# Interface substitutions in a nanobody designed against a VapC family toxin

Target, a type II toxin-antitoxin system VapC family toxin from Algiphilus: MKALVVDASIIIKWFIVDDEGDREQAVRLRDAIAQERLTALAPGLALYEVGNTLGRRIPEDAPLAMSALQRMPLRLCSPEPEEIERGLTLVREHGVTFYDAVYHAMALHREGQLITADRRYIDRVAATGSATLLADWSPT

Starting binder, a nanobody (VHH): QVQLQESGGGLVQAGGSLRLSCVASGRSISDAVMVWFRQAPGKERKFVAAIFLDVIKYAESVKGRFTISRDNAKNTVHLQMNSLKPEDTAVYYCHSYLLGSKPHYWGKGTQVTVSS

Structure prediction before any mutation:
């Protein structure tokens, strides 16, 4: 199985009916993960970022959404020391936040792929590799 | 738009069983919160059970007796009702919405009558 790292921007699209764009692709990714057709990872930070956004945007439904997230076969990991160091290198070289970089660093270190809806992040790190915009992702 | 159609209600003796179905059209239920409510004559609608993805919730009064389930291929939600009591007599409504979304949808209801 190919390992994917998903960030909070992807996970939020699983639960919030947003403006448009990539929700259909986010749902296809969610379903592939739920059916275990893909191996999916995220740092534990993802729970806090998603909880913060859901709690503010859909406060009445946020507990239900978080319950559903915690039942997903999404592996929440602590970053390894090498991933922390690699994330700090991304911060230094590209001017991104460590909060964003740690997802990418996990993908780089584990020879996987970051999937994100954050085009600004992608634009800043494009030459580094191992990051794919959700709009460009396909299930095969 | 989204339409919900309940079926499976009827008259049953206390201790008996019924299986309700709610068929949805106009949208897949795989992403939706699907809820059963019931309303006895002259009373408010009350929550019975809900399913969203793998999350299932029940009202305390029906735990252990009722089971909610979903068949995504048929776009249908079921409520299996066992050990029925006269207090379960009500019109049962199917209710559907997407998280954080404004349109909530209701079926027309199906009558369940439990005689003593």
């Amino acid at each position: 199985m190919k390992a994917l790292v998903v960030d909070a921007s992807i996970i939020i699209k699983w639960f919030i009916v947003d403006d448009e764009g990539d929700r259909e692709q986010a749902v296809r990714l969610r379903d592939a993960i739920a059916q275990e057709r893909l191996t999916a990872l995220a740092p534990g930070l993802a729970l806090y970022e998603v909880g913060n956004t859901l709690g503010r945007r859909i406060p009445e439904d946020a507990p239900l959404a978080m319950s559903a997230l915690q039942r997903m076969p999404l592996r929440l990991c602590s970053p390894e020391p090498e991933e922390i160091e690699r994330g700090l290198t991304l911060v230094r070289e590209h001017g991104v936040t460590f909060y964003d970089a740690v997802y990418h660093a996990m993908a780089l270190h584990r020879e996987g792929q970051l999937i994100t809806a954050d085009r600004r992040y992608i634009d800043r790190v494009a030459a580094t590799g191992s990051a794919t915009l959700l709009a460009d992702w396909s299930p095969t | 738009q989204v339409q919900l159609q309940e079926s499976g209600g009827g008259l049953v003796q206390a201790g008996g069983s019924l299986r309700l179905s709610c068929v949805a059209s106009g949208r897949s239920i795989s992403d939706a919160v699907m809820v059963w409510f019931r309303q006895a004559p002259g009373k408010e609608r009350k929550f019975v059970a809900a399913i969203f993805l793998d999350v299932i919730k029940y009202a305390e009064s029906v735990k252990g007796r009722f089971t909610i389930s979903r068949d995504n291929a048929k776009n249908t939600v079921h409520l299996q009702m066992n050990s029925l009591k006269p207090e379960d007599t009500a019109v049962y409504y199917c209710h559907s919405y997407l998280l954080g979304s404004k349109p909530h949808y209701w079926g027309k209801g199906t009558q369940v009558t439990v005689s003593s």

The site is largely helical. Target Phe15, Ile58, Leu64, Ala65 and Ala68 provide a nonpolar surface, accompanied by the charged Arg23, Arg30, Asp61 and Arg71 and a loop carrying Val17. The nanobody meets it with all three complementarity-determining regions (CDRs). Numbering is sequential along each chain and follows no antibody scheme. All structures and changes in binding described here are computed, not measured.

## Phenylalanine 52 to histidine

Binder Phe52, in CDR2, rests against target Phe15, Leu64 and Ala68. With histidine in its place, the modelled interface deteriorates sharply, and the starting sequence remains the working design. The variant has no reliable predicted pose, but a smaller, polar ring is probably a poor match for this hydrophobic patch.

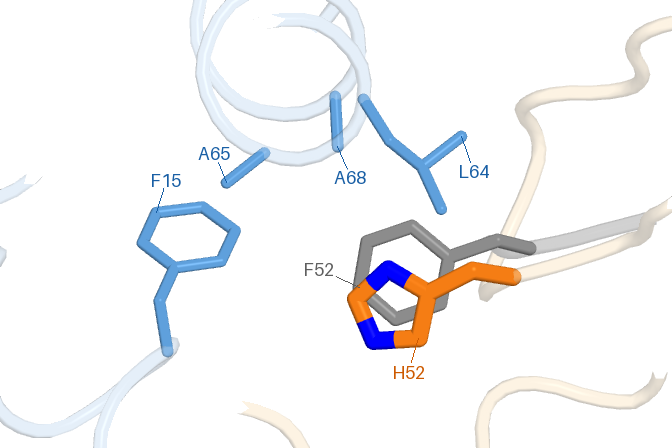
Phenylalanine 52 to histidine, with the old side chain in gray, the new one in orange, and target Phe15, Leu64, Ala65 and Ala68 in blue. Throughout, dashed lines are the polar contacts of just the one model drawn; the description keeps to bonds found in a majority of the models.

## Aspartate 31 to lysine

In CDR1, binder Asp31 forms salt bridges with target Arg23 and Arg30. Lysine here is computed to be strongly unfavorable and is discarded. The nanobody can no longer be placed with confidence, plausibly because a positive charge now faces the arginines.

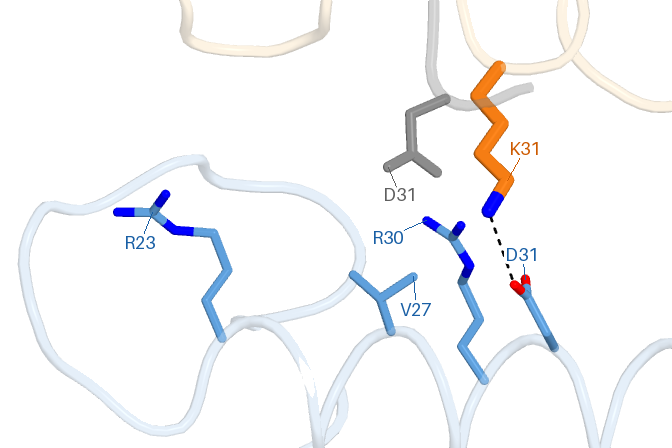
Aspartate 31 to lysine, beside target Arg23, Val27, Arg30 and Asp31.

## Lysine 57 to glutamate and leucine 99 to valine

Binder Lys57 in CDR2 has no consistent partner, whereas Leu99 in CDR3 lies against target Phe15, Ile58, Asp61 and Ala65. The modelled interface deteriorates when they become glutamate and valine, and neither is kept. Val99 retains only target Phe15, and Glu57 just grazes target Leu64. Valine appears too short to span the patch, although the charge reversal may also contribute.

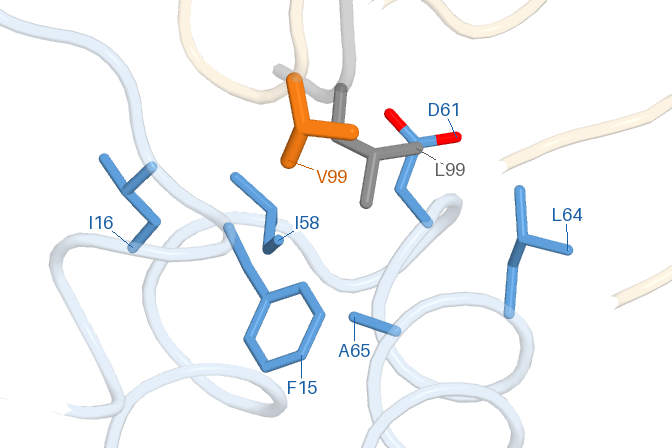
Leucine 99 to valine, among target Phe15, Ile16, Ile58, Asp61, Leu64 and Ala65.

## Leucine 99 to methionine

This variant changes only binder Leu99, the neighbor of target Phe15, Ile58, Asp61 and Ala65. The modelled interface improves, and methionine enters the working design. Met99 keeps those partners and adds target Leu64, which binder Lys57 now also contacts. A longer, unbranched and flexible side chain probably follows this surface more closely.

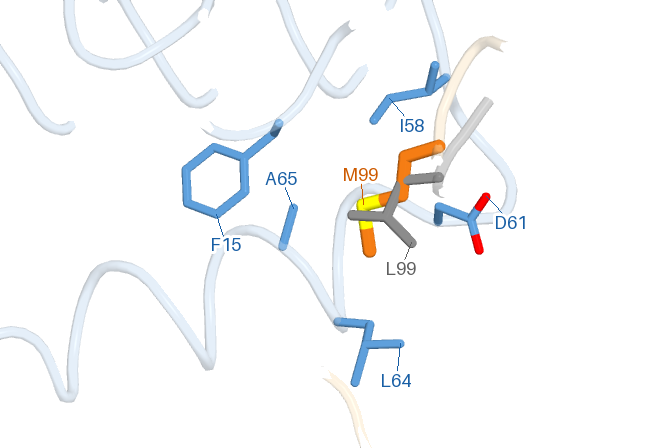
Leucine 99 to methionine, with target Phe15, Ile58, Asp61, Leu64 and Ala65.

## Serine 28 to threonine and methionine 99 to phenylalanine

Binder Ser28 in CDR1 makes no lasting contact, while Met99 spans target Phe15, Ile58, Asp61, Leu64 and Ala65. Together, threonine and phenylalanine are computed to be highly unfavorable and are dropped. No dependable pose emerges. A rigid ring may not fit where methionine does, but its effect cannot be separated from that of Thr28.

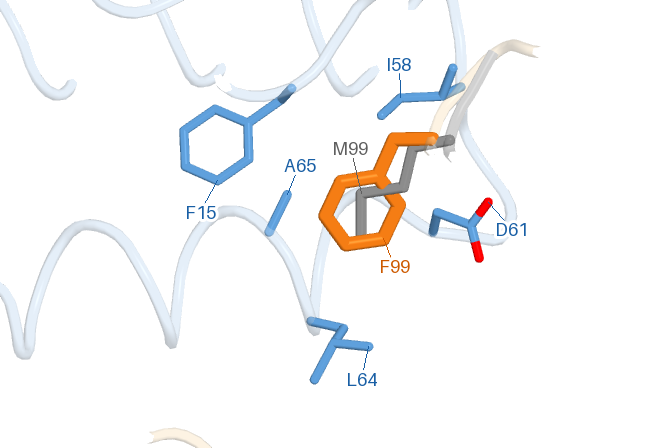
Methionine 99 to phenylalanine, with target Phe15, Ile58, Asp61, Leu64 and Ala65.

## Aspartate 31 to isoleucine and methionine 99 to tyrosine

Isoleucine replaces binder Asp31, the partner of target Arg23 and Arg30, and tyrosine replaces Met99 on the patch around target Phe15 and Ile58. The modelled interface deteriorates severely, so the working design stands. The variant's placement is uncertain. Aromatic bulk at position 99 is again a possible cause, as is isoleucine's inability to pair with the arginines.

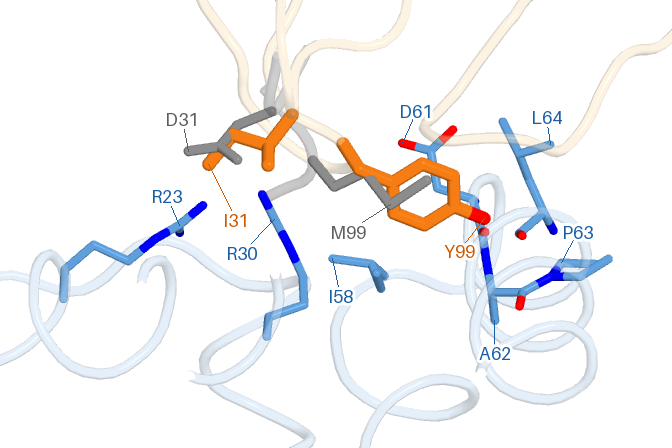
Methionine 99 to tyrosine and aspartate 31 to isoleucine, laid onto the earlier design's pose, with target residues including Arg23, Arg30, Ile58, Asp61 and Leu64.

## Aspartate 31 to tyrosine

Here binder Asp31, salt-bridged to target Arg23 and Arg30, gives way to a neutral aromatic residue. The modelled interface fares about the same, and aspartate stays. Tyr31 lies against target Val27 and Arg30 and hydrogen-bonds to the target's own Asp31, which may compensate for the lost salt bridges.

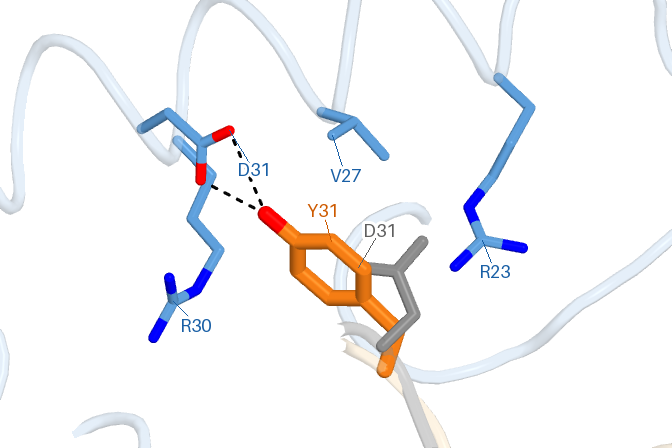
Aspartate 31 to tyrosine, beside target Arg23, Val27, Arg30 and Asp31.

## Aspartate 31 to glutamine

Glutamine removes the charge through which binder Asp31 pairs with target Arg23 and Arg30. The substitution is computed to be roughly neutral and is not carried forward. Gln31 hydrogen-bonds to target Arg30. Taken with tyrosine, this suggests that the negative charge is dispensable when another polar interaction replaces it.

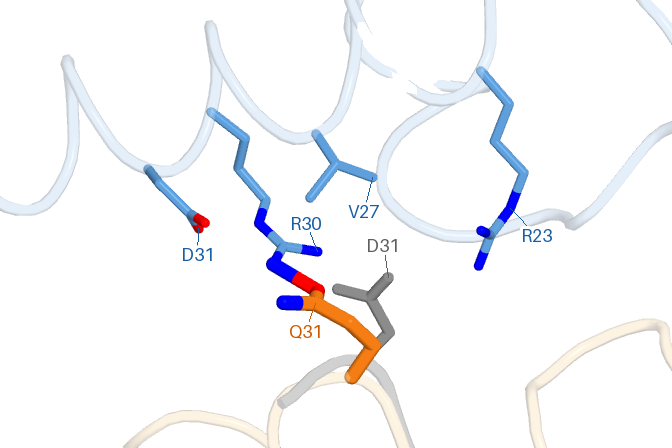
Aspartate 31 to glutamine, beside target Arg23, Val27, Arg30 and Asp31.

## Tyrosine 97 to histidine

In the working design, CDR3 residue Tyr97 leans on target Asp61 and hydrogen-bonds to it. Histidine is computed to be favorable and is adopted. His97 makes the same interactions, so the contacts do not explain the gain. The smaller ring might simply sit more easily beside the carboxylate.

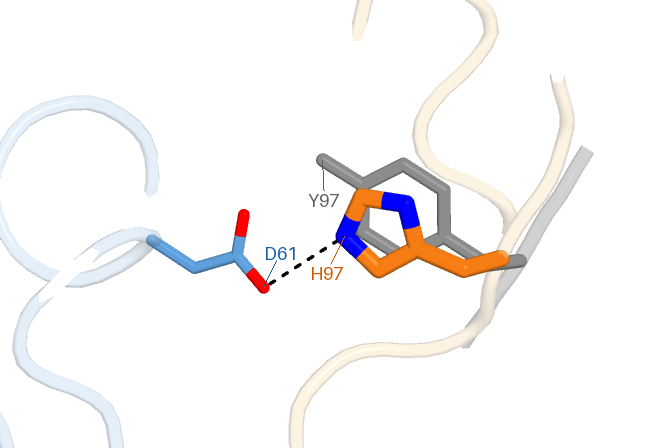
Tyrosine 97 to histidine, next to target Asp61.

## Aspartate 54 to leucine

Binder Asp54 in CDR2 lies along target Arg71 and, in the working design, forms a salt bridge with it. With leucine the modelled interface deteriorates, and the variant is set aside. Leu54 still touches Arg71 but gains no partner to offset the lost charge pairing, which is the likely cost. Elsewhere, the backbone of binder Gly100 gains a hydrogen bond to target Asp61, while Met99 loses its backbone hydrogen bond with target Val17.

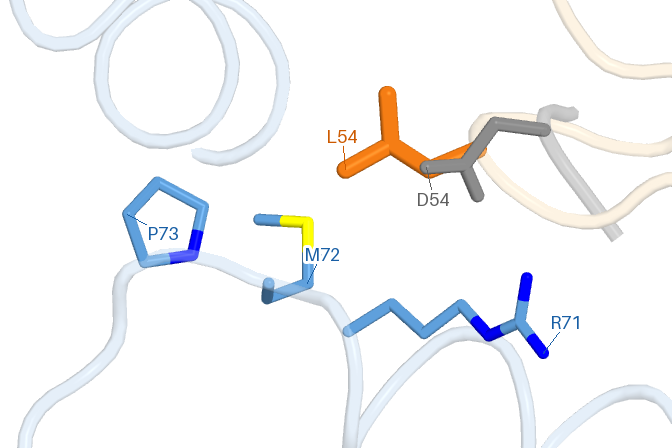
Aspartate 54 to leucine, near target Arg71, Met72 and Pro73.

## Phenylalanine 52 to aspartate and glycine 100 to valine

Binder Phe52 covers target Phe15, Leu64 and Ala68, and Gly100 in CDR3 lightly brushes target Ile16, Val17 and Ile58. The double substitution is computed to be very unfavorable and is not retained. It yields no trustworthy pose. A carboxylate on the nonpolar patch is probably costly, and valine may crowd or strain the loop, but neither is tested alone.

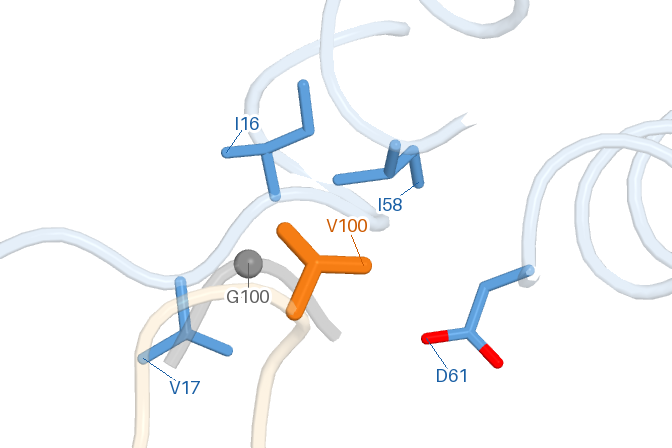
Glycine 100 to valine, laid onto the earlier design's pose, with target Ile16, Val17, Ile58 and Asp61.

## Lysine 57 to glycine

Binder Lys57 now rests on target Leu64. When its side chain is removed, the modelled interface deteriorates, so lysine is kept. Gly57 has no consistent contact with the target. Lysine's hydrocarbon stem presumably helps cover Leu64, and glycine may also loosen the CDR2 backbone.

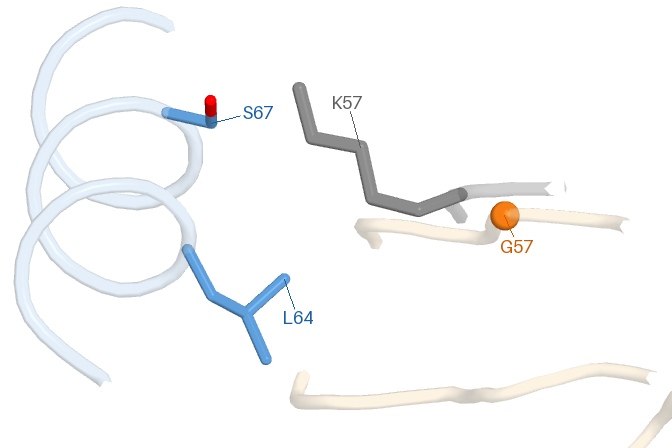
Lysine 57 to glycine, near target Leu64 and Ser67.

## Serine 30 to alanine

Binder Ser30 in CDR1 has no regular partner on the target. Alanine is computed to make little difference and is not adopted. Ala30 likewise makes no lasting contact, so the hydroxyl probably matters little to the interface.

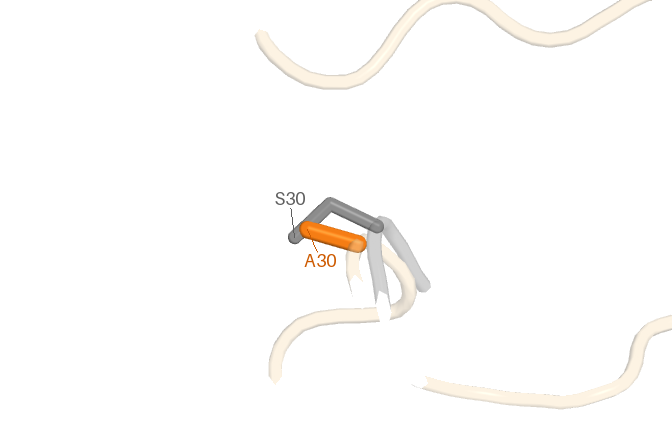
Serine 30 to alanine, with no target residue close enough to be drawn.

## Aspartate 54 to tryptophan and serine 101 to asparagine

Binder Asp54 pairs with target Arg71, while Ser101 in CDR3 only skims target Val17. With tryptophan and asparagine, the modelled interface improves, and both join the working design.

Trp54 spreads across target Arg30, Ala34, Ala68, Arg71 and Met72 and hydrogen-bonds to the backbone of Ala68, whereas Asn101 merely grazes target Arg57. Binder Leu53, Val55 and Lys102 gain contacts with target Phe15, Arg71 and Val17, respectively. The broad indole plausibly repays the lost salt bridge by reaching surface that leucine cannot, although no variant separates its contribution from that of Asn101.

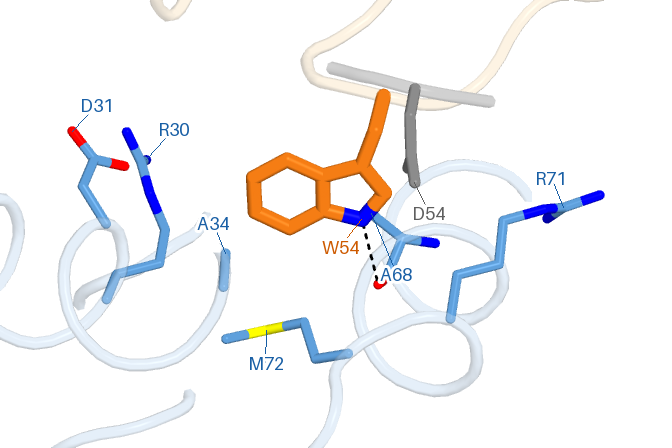
Aspartate 54 to tryptophan, among target Arg30, Asp31, Ala34, Ala68, Arg71 and Met72.

## Valine 55 to glycine and methionine 99 to isoleucine

Binder Val55 in CDR2 sits against target Leu64, Ser67, Ala68 and Arg71. Met99 contacts target Phe15, Ile58, Asp61, Leu64 and Ala65 and shares a backbone hydrogen bond with Val17. On replacing both, the modelled interface deteriorates greatly, and the working design is unchanged.

Gly55 scarcely reaches valine's partners, and Ile99 keeps only target Ile58 and Asp61. Binder Phe52 exchanges target Ala68 for Ala65, while Lys57 and Leu98 lose target Leu64 and Val17, respectively. Shortening side chains in both loops seems to unsettle the surrounding packing as well.

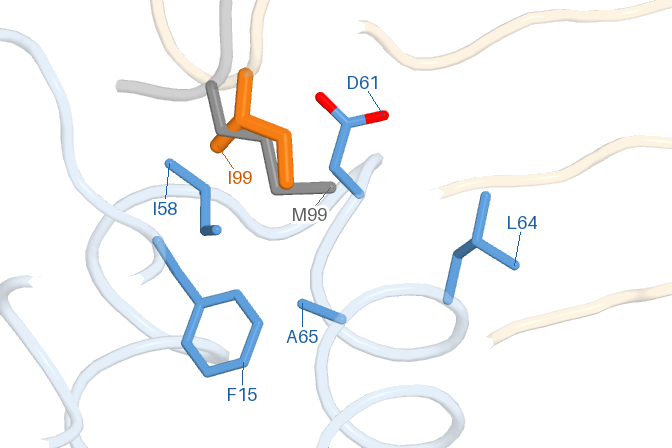
Methionine 99 to isoleucine, with target Phe15, Ile58, Asp61, Leu64 and Ala65.

## Phenylalanine 52 to tyrosine and glycine 100 to aspartate

Binder Phe52 lies on target Phe15, Leu64 and Ala68, and Gly100 makes glancing contact with target Ile16 and Ile58. This pair of substitutions is computed to be unfavorable and is left out. Tyr52 keeps the same partners, while Asp100 presses against target Ile16 and Ile58 and forms a salt bridge with target Arg57. However, binder Met99 loses its backbone hydrogen bond with target Val17, and Lys102 loses a salt bridge with target Asp19. These losses may outweigh the new pairing, or the added hydroxyl may suit the nonpolar patch poorly.

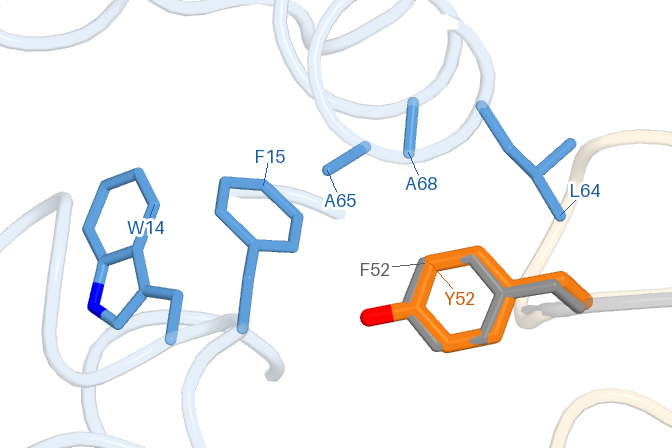
Phenylalanine 52 to tyrosine, with target Trp14, Phe15, Leu64, Ala65 and Ala68.

## The final design and what the target favors

The best design overall: QVQLQESGGGLVQAGGSLRLSCVASGRSISDAVMVWFRQAPGKERKFVAAIFLWVIKYAESVKGRFTISRDNAKNTVHLQMNSLKPEDTAVYYCHSHLMGNKPHYWGKGTQVTVSS

It differs from the start at Trp54, His97, Met99 and Asn101. Its modelled interface is greatly improved and is predicted with confidence.

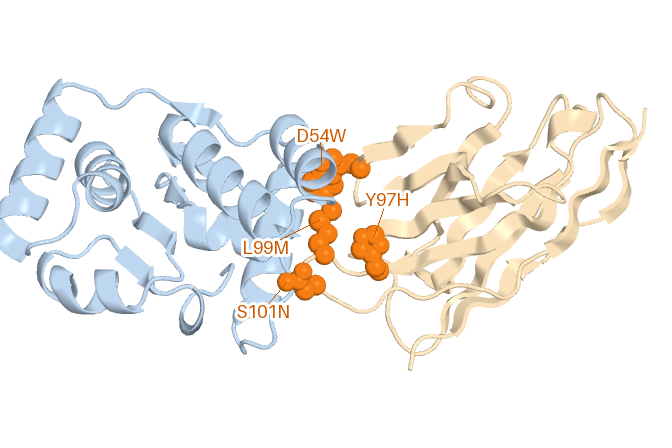
The whole final complex, with the target in pale blue, the binder in pale orange, and side chains that differ from the start as orange spheres.

The predictions favor a binder that covers the nonpolar surface around target Phe15, Leu64 and Ala68 with CDR2 and CDR3. On the binder, this means phenylalanine at 52 and flexible methionine at 99, supported by Val33, Leu53, Val55 and Lys57. Tryptophan at 54, introduced alongside Asn101, extends the coverage toward target Ala34 and Met72. Histidine is preferred to tyrosine at 97, opposite target Asp61, and binder Leu98, Met99 and Lys102 hold the target loop bearing Val17 and Asp19. Binder position 31 accepts aspartate, glutamine or tyrosine, each of which finds a polar partner.

The predictions disfavor lysine at binder position 31, histidine at 52, leucine at 54 and glycine at 57. On the weaker evidence of paired substitutions, they also argue against aromatic or beta-branched residues at 99, other polar groups at 52, glycine at 55, and replacing Gly100.